# Minibinder design against a DinB superfamily protein

The target was a DinB superfamily protein from Cyclobacteriaceae.

Target sequence: MLKSLTELFERDLKRLQNELKAFQSEEKLWETTGVITNSSGNLALHLIGNLRTFICHDMGGFDYVRDREFEFNGKGVYRDEMLEEINLVIKQVTSSLEGLSDQKLDELYPDEKFGRPMTYAFFLNHLYGHFNYHLGQINYLRRALEA

Starting binder: QEEEMHEILEELREIKEALKAGGDPEEQARRNEAAIERYESLMARAGGALNKYRIAVRMLVEFIQRLIAAAQ

Here is the predicted structure of the unmutated complex.
């Protein structure tokens, strides 16, 4: 499971980079339409903050202080800055997951994030699903704005 | 506070662009030296307070640090 998750996170973090590159302009990263409340730029900041917090910091020991409010309300971040941040996230996620043992996956995660006990395996699968949930949102919002 | 953060972001972005510029190696070396001096001066003025700034400042600082390491 760990080897597969490591490969999938790297693949899909690169997919996130490709989605950001595919935007016609910097400005469209921060636009919304209709009843959609989160821009693609803010969703990307959220995915970065999520993985830097829960995998890179909490599992891998890398320094990071989360600012969740900025993930959803911030602006003033350029595309090349997010792309470089994602390069860092790829490296730190890979290092963090490679530092885990298969035995660790069956251990209880020390935080009851969902109000009940969960294993590292459960939480990692949640984080991967969460990543792809928002990656799909970014793809569709980009296509809607650029149609 | 917002105006101060905007000025820091603009200066950091100028430093970033100078380090990324490329082109003639001799000109790039001069730009790198000047950009590194600007960066060190800015960090001496504001470095202790950067944890209080928005994540955008922290991302730029980390990006610049990697560019400086690559230039050396």
């Amino acid at each position: 499971m760990l080897k597969s998750l490591t490969e999938l996170f790297e693949r899909d973090l690169k997919r996130l980079q490709n989605e950001l590159k595919a935007f016609q302009s910097e400005e469209k990263l921060w636009e919304t339409t209709g009843v959609i409340t989160n821009s693609s730029g803010n969703l990307a900041l959220h995915l970065i903050g999520n993985l830097r917090t829960f995998i890179c910091h909490d599992m891998g020991g890398f320094d990071y202080v989360r600012d969740r409010e900025f993930e959803f309300n911030g602006k003033g971040v350029y595309r090349d800055e997010m792309l470089e941040e994602i390069n860092l996230v790829i490296k730190q996620v890979t290092s963090s997951l490679e530092g885990l043992s298969d035995q660790k996956l069956d251990e209880l995660y020390p935080d009851e994030k969902f109000g009940r006990p969960m294993t590292y395996a459960f939480f990692l699968n949640h984080l991967y699903g969460h990543f792809n949930y928002h990656l799909g949102q970014i793809n569709y919002l980009r296509r809607a704005l650029e149609a | 506070q917002e105006e101060e953060m905007h000025e820091i972001l603009e200066e950091l972005r100028e430093i970033k662009e100078a380090l990324k510029a490329g082109g003639d190696p001799e000109e790039q070396a001069r730009r790198n030296e000047a950009a590194i001096e600007r960066y060190e001066s800015l960090m001496a003025r504001a470095g202790g307070a950067l944890n209080k700034y928005r994540i955008a400042v922290r991302m730029l600082v980390e990006f610049i640090q990697r560019l400086i390491a690559a230039a050396q």

All structures and outcomes here were computed, with each variant judged by a score of its predicted interface and none by experiment.

## Binder helices 3 and 1

The first variant made the change E62Y in binder helix 3. The starting design had no reliable placement on the target, so Glu62 had no known partners. The variant scored below the start, which remained the incumbent, or best design so far. Tyr62 could not be placed either, leaving the decrease unexplained.

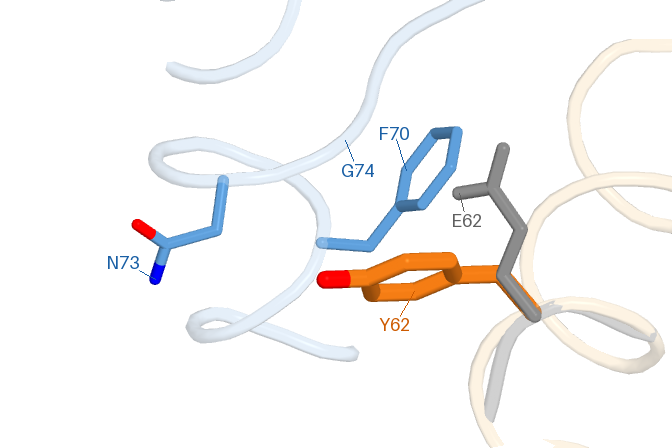
E62Y near target Phe70, Asn73 and Gly74, with the old binder laid onto the new pose, the old side chain gray, the new one orange and target residues blue. Here and below, any dashes link polar atoms that lie close in one sampled model; a bond that most other predictions lack is treated as absent in the text.

F63H replaced a helix 3 phenylalanine, also without known contacts, with a smaller, more polar ring. Predicted affinity was essentially unchanged, and the binder's position stayed uncertain.

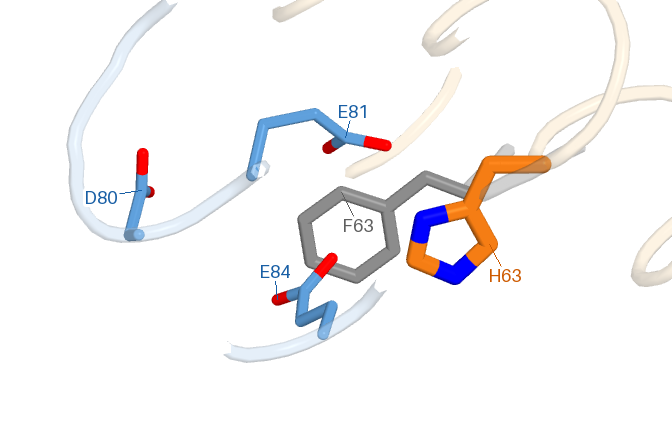
F63H with target Asp80, Glu81 and Glu84.

M59Q exchanged the hydrophobic Met59 of helix 3 for an amide of similar length. This variant was inferior by the score. Lost hydrophobic character may have mattered, but neither model offered trustworthy contacts to confirm it.

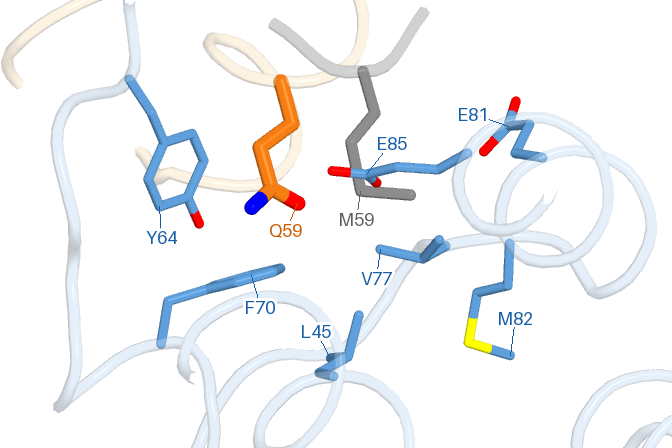
M59Q amid target Leu45, Tyr64, Phe70, Val77, Glu81, Met82 and Glu85.

K16L+R66G removed positive side chains from helices 1 and 3, neither with an established partner. The pair was predicted to weaken binding. No dependable pose emerged, and the effect of the lost charges could not be separated from glycine's tendency to loosen a helix.

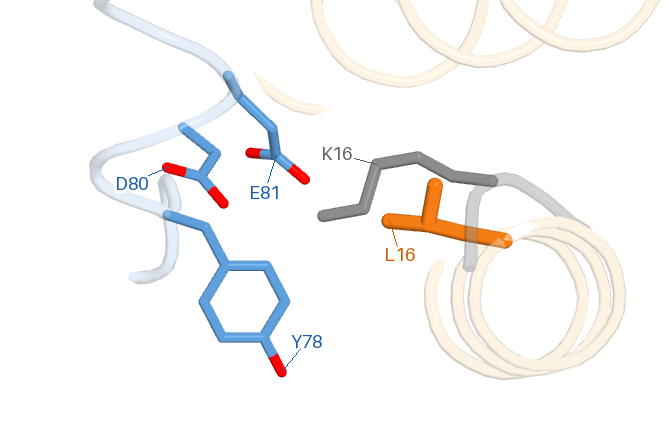
K16L with target Tyr78, Asp80 and Glu81.

F63I put a branched aliphatic side chain in place of the binder's Phe63. It scored below the incumbent, and with the docking still unresolved, no contact accounted for this.

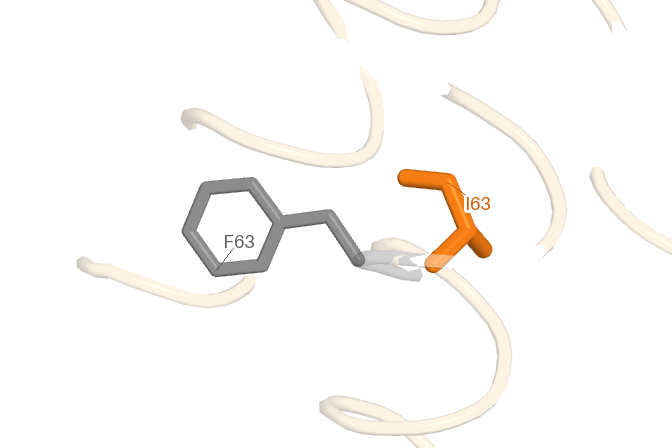
F63I with the old binder laid onto the new pose and no target residue near enough to draw.

E17D shortened an acidic side chain in helix 1 while keeping its charge. The score hardly moved, and the binding mode remained undefined.

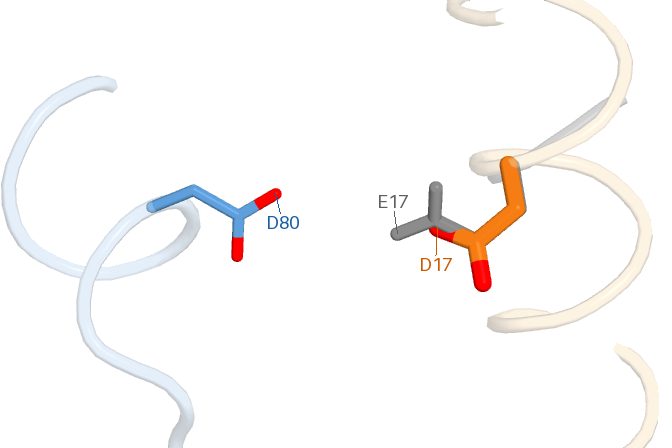
E17D with target Asp80.

F63R swapped the binder's Phe63 for a long, positive side chain. The variant was level with the incumbent. Added charge at this position was not enough to settle the binder on a site.

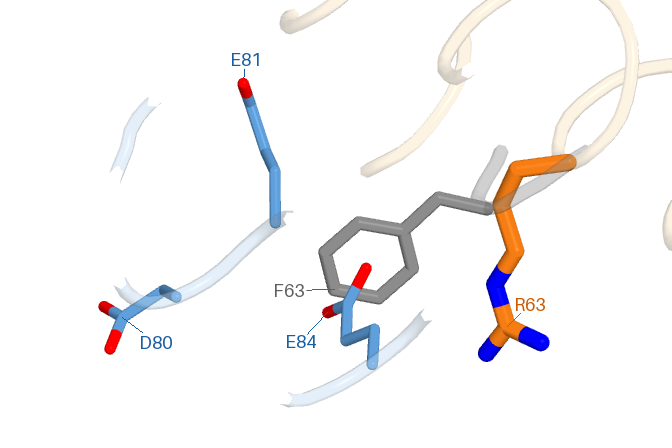
F63R with target Asp80, Glu81 and Glu84.

R13W replaced Arg13 of helix 1, whose partners were unknown, with a bulky aromatic. Predicted affinity decreased, and the model was too uncertain to show why.

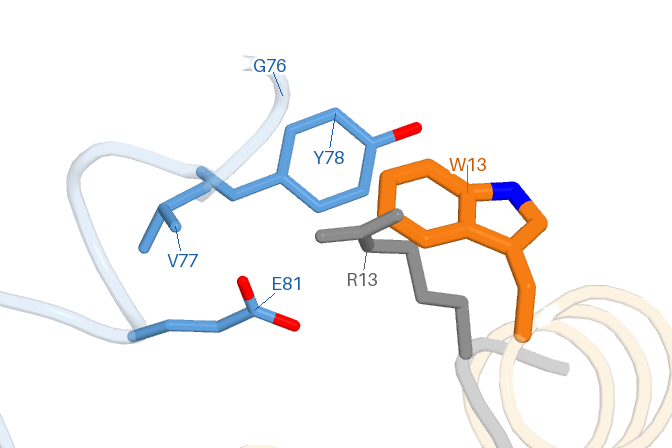
R13W with target Gly76, Val77, Tyr78 and Glu81.

## Binder positions 52 and 63

K52Q made Lys52, early in helix 3 and without assignable contacts, a neutral amide. The variant was superior by the score and became the incumbent. The binder now had a well-defined pose, in which Gln52 lay against Lys75 in a target loop, their backbones hydrogen-bonded and further hydrogen bonding joined the pair. Lysine may have been repelled by the target's lysine, whereas glutamine could sit beside it and accept a hydrogen bond.

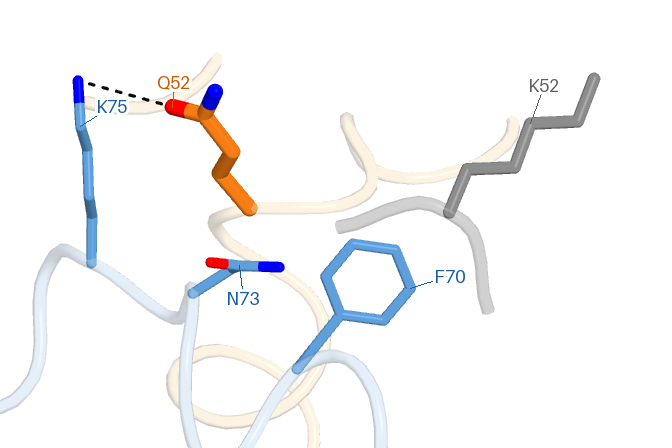
K52Q near target Phe70, Asn73 and Lys75, with the old binder laid onto the new pose.

On this background, F63N replaced a ring that rested against target Glu84. Predicted binding stayed about the same. Asn63 hydrogen-bonded to Glu84, apparently an even trade for the lost packing, and the change was not kept.

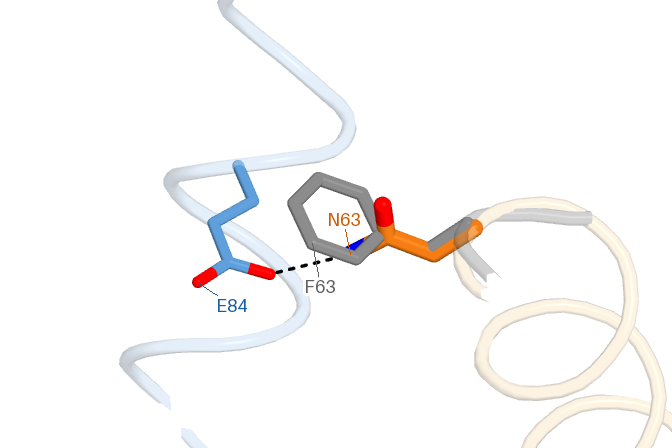
F63N with target Glu84.

Q52T altered the glutamine that held target Lys75. The result was expected to be a weaker binder, and its pose was no longer reliable. Since threonine is also neutral, removing lysine's charge was probably not the whole benefit of glutamine. Threonine's short, β-branched side chain may have suited the helix or the close backbone approach less well.

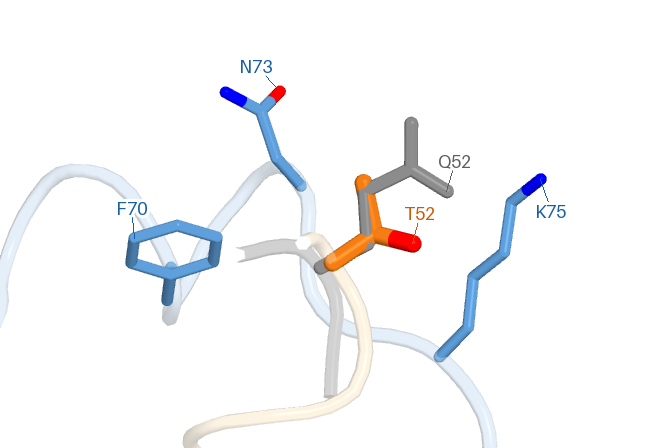
Q52T with target Phe70, Asn73 and Lys75.

F63Q substituted a longer amide for the phenylalanine lying on target Glu84. Predicted affinity increased, and the change was carried forward with K52Q. Gln63 still packed against Glu84 and hydrogen-bonded to target Glu85 and the backbone of Glu81, so its extra reach over asparagine probably mattered on this acidic helix. Binder Arg66 gained a salt bridge to Glu85, though it also came near the target's positive Arg52. Binder Arg58 lost a hydrogen bond to target Tyr64, and binder Met59 lost contact with target Met82.

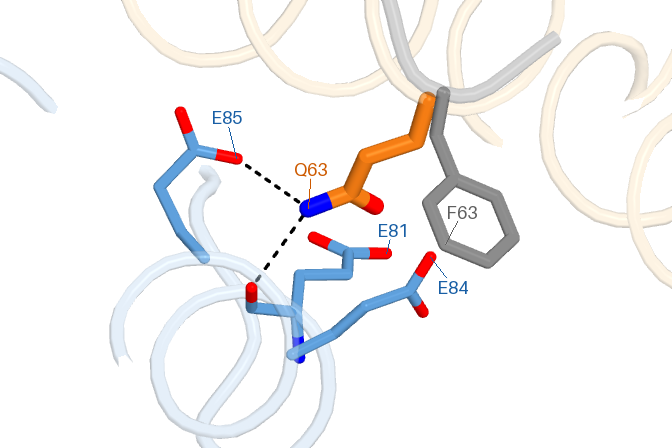
F63Q with target Glu81, Glu84 and Glu85.

## The target's acidic helix and its surroundings

Q63Y+R66W put aromatics in place of Gln63, which engaged target Glu81, Glu84 and Glu85, and Arg66, which paired with Glu85 and touched target Leu88. The variant scored far below the incumbent and could not be docked with confidence. Losing polar partners for the acidic helix was a plausible cause, though neither change was tested alone.

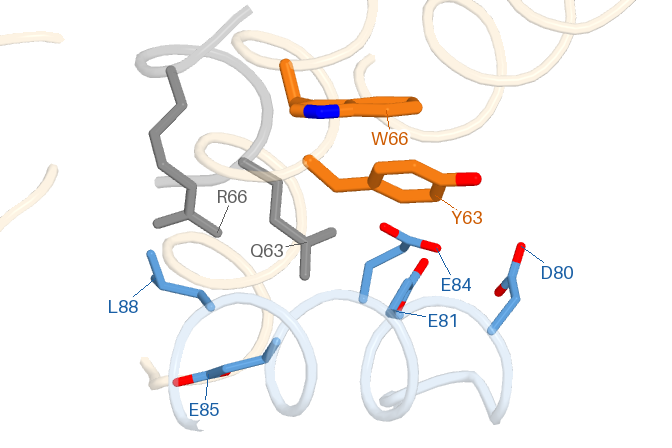
Q63Y+R66W with target Asp80, Glu81, Glu84, Glu85 and Leu88.

L9F+E62L changed Leu9 of helix 1, which only grazed target Gly76, and Glu62, which formed a salt bridge with target Arg52 while lying near the like-charged Glu85. Together they were predicted to weaken binding greatly. The defined pose disappeared, perhaps through crowding by the larger ring, loss of the salt bridge, or both.

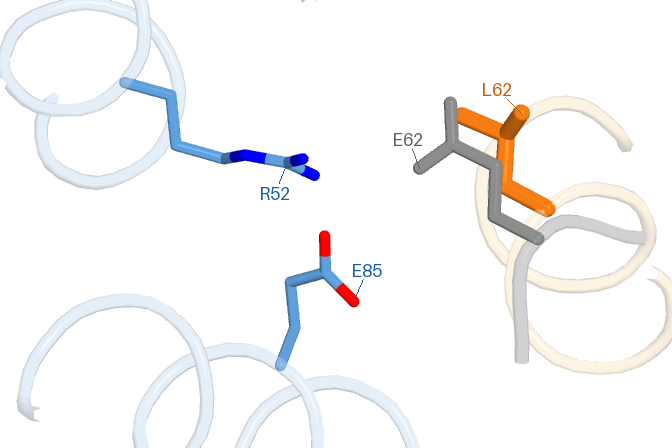
E62L with target Arg52 and Glu85.

E14R+M59I reversed the charge of Glu14, a helix 1 residue with no consistent target contact, and replaced Met59, which packed against target Val77, Glu81 and Glu85. This variant was far superior by the score and became the incumbent. Arg14 likewise found no lasting partner. Ile59 kept Val77 and Glu85 but left Glu81, and binder Ile55 gained contact with target Gly74. The more rigid isoleucine may have fitted better against Val77, while Arg14 may have improved the charge balance near an acidic surface. The gain could not be assigned to either alone.

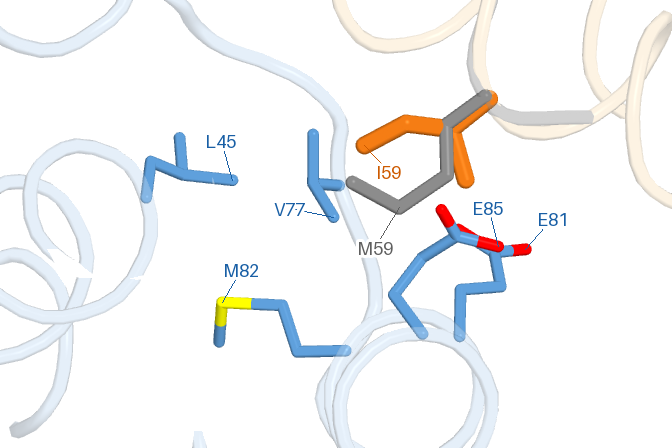
M59I with target Leu45, Val77, Glu81, Met82 and Glu85.

## The target's loops and neighboring charges

R13K+Y53Q changed binder residues around target Gly76. Arg13 had hydrogen-bonded to that glycine's backbone, lain against target Tyr78 and formed a salt bridge with Glu81, while Tyr53 had covered target Lys75 and Gly76. Predicted affinity decreased sharply. Lys13 retained only Tyr78, and Gln53 merely brushed Lys75. Binder Lys16, Ile59 and Gln63 picked up contacts with Glu81, but binder Glu2, Arg58 and Gln63 lost interactions with target Lys75, Val65 and Glu84, respectively. The loop seemed to favor the broad guanidinium and aromatic groups, although their shares were not resolved.

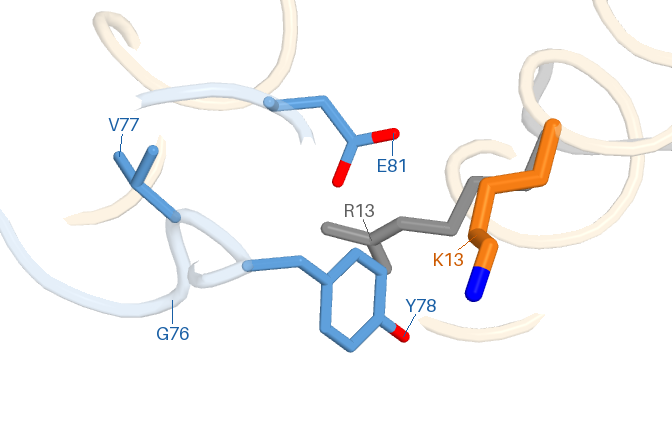
R13K with target Gly76, Val77, Tyr78 and Glu81.

R58P+Q63R replaced Arg58, which lay along target Val65 and hydrogen-bonded to its backbone, and Gln63, the partner of target Glu81, Glu84 and Glu85. The variant was expected to be a much weaker binder. Pro58 made no persistent contact. Arg63 formed salt bridges with Glu81 and Glu84 but lacked the hydrogen bond to Glu85. Binder Arg13 traded its bonds to target Gly76 and Glu81 for Asp80, binder Leu9 settled onto Gly76 and Tyr78, and binder Asn51 left target Phe70. Proline may have distorted helix 3, but Arg63 could also have driven the rearrangement.

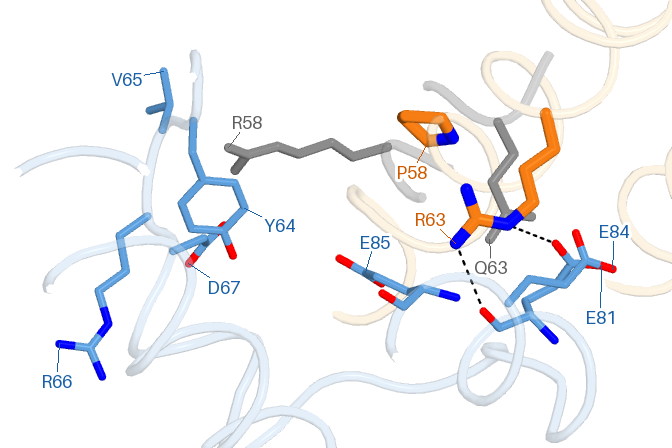
R58P+Q63R with target Tyr64, Val65, Arg66, Asp67, Glu81, Glu84 and Glu85.

E62W removed the glutamate that paired with target Arg52 and sat close to target Glu85. The score was about equal, so the incumbent stayed. Trp62 leaned on target Tyr64, while binder Arg58 exchanged its packing against target Val65 for a salt bridge with Asp67. New contacts and relief of repulsion probably offset the lost pairing with Arg52.

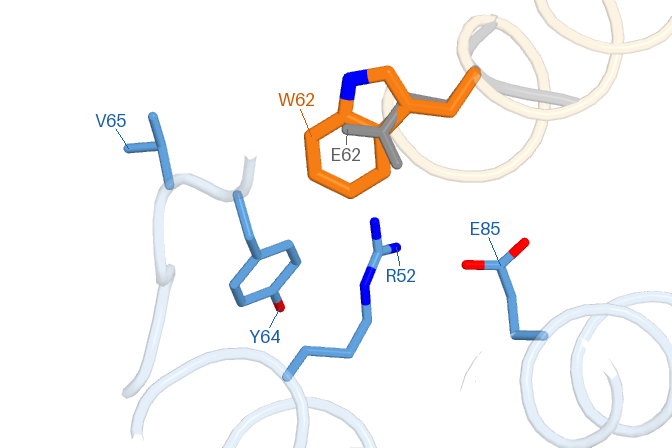
E62W with target Arg52, Tyr64, Val65 and Glu85.

Q52S+R58H shortened Gln52, which met target Lys75 through packing and a backbone hydrogen bond, and Arg58, which held target Val65. The variant scored below the incumbent. Ser52 preserved those Lys75 interactions, but His58 had no stable partner, and binder Glu2 lost its salt bridge to Lys75. The contacts suggested that histidine was too short to reach the loop, though a cost from serine could not be excluded.

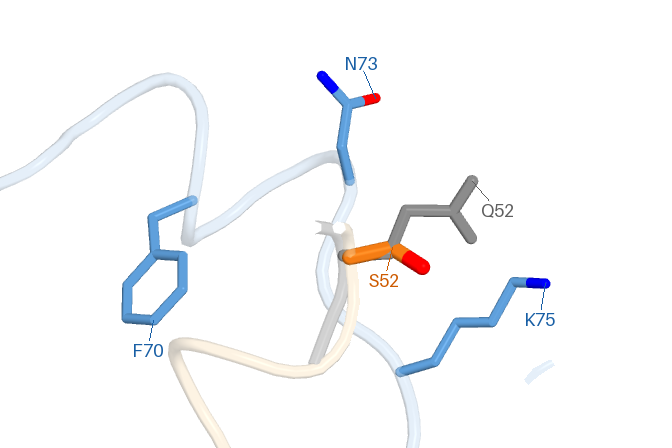
Q52S with target Phe70, Asn73 and Lys75.

## The whole interface

The best design was E14R+K52Q+M59I+F63Q, which scored far above the start and had a confidently predicted interface.

Final binder: QEEEMHEILEELRRIKEALKAGGDPEEQARRNEAAIERYESLMARAGGALNQYRIAVRILVEQIQRLIAAAQ

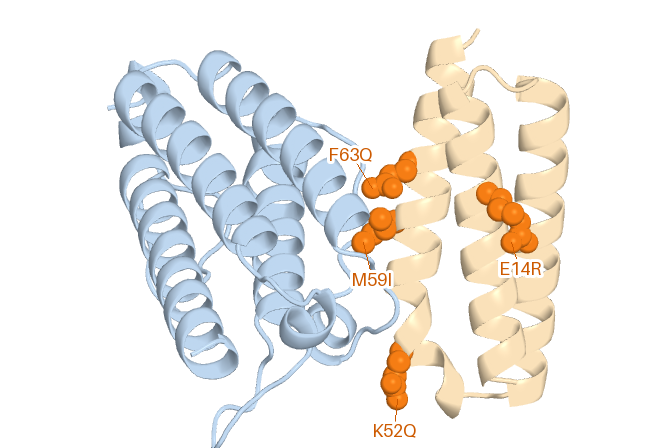
The final complex, with the target pale blue, the binder pale orange and side chains that differ from the start as orange spheres.

The predictions favored a hydrophobic center on binder helix 3, bordered by polar residues. Ile55 packed against target Leu45, Phe70, Glu71 and Gly74, while Ala56 and Ile59 met target Val77. The clearest single-change evidence supported glutamine at binder position 52, beside target Lys75, and at position 63, where it was long enough to hydrogen-bond along the acidic helix.

Around that center, the modelled interface used positive binder residues against target acids: Arg13 with Glu81, Lys16 and Lys20 with Glu84, Arg54 with Asp67, and Arg66 with Glu85. Binder Glu2 and Tyr53 engaged target Lys75, and the long arginines at binder positions 13 and 58 reached the backbone of target loops. Position 62 accepted either glutamate or tryptophan.

The predictions disfavored lysine or threonine at binder position 52 and, in the starting design, glutamine at 59, tryptophan at 13, tyrosine at 62 and isoleucine at 63. Paired changes also argued against aromatics at both 63 and 66, phenylalanine at 9 with leucine at 62, trimming Arg13 and Tyr53 together, and proline or histidine at 58, although none of those effects was isolated.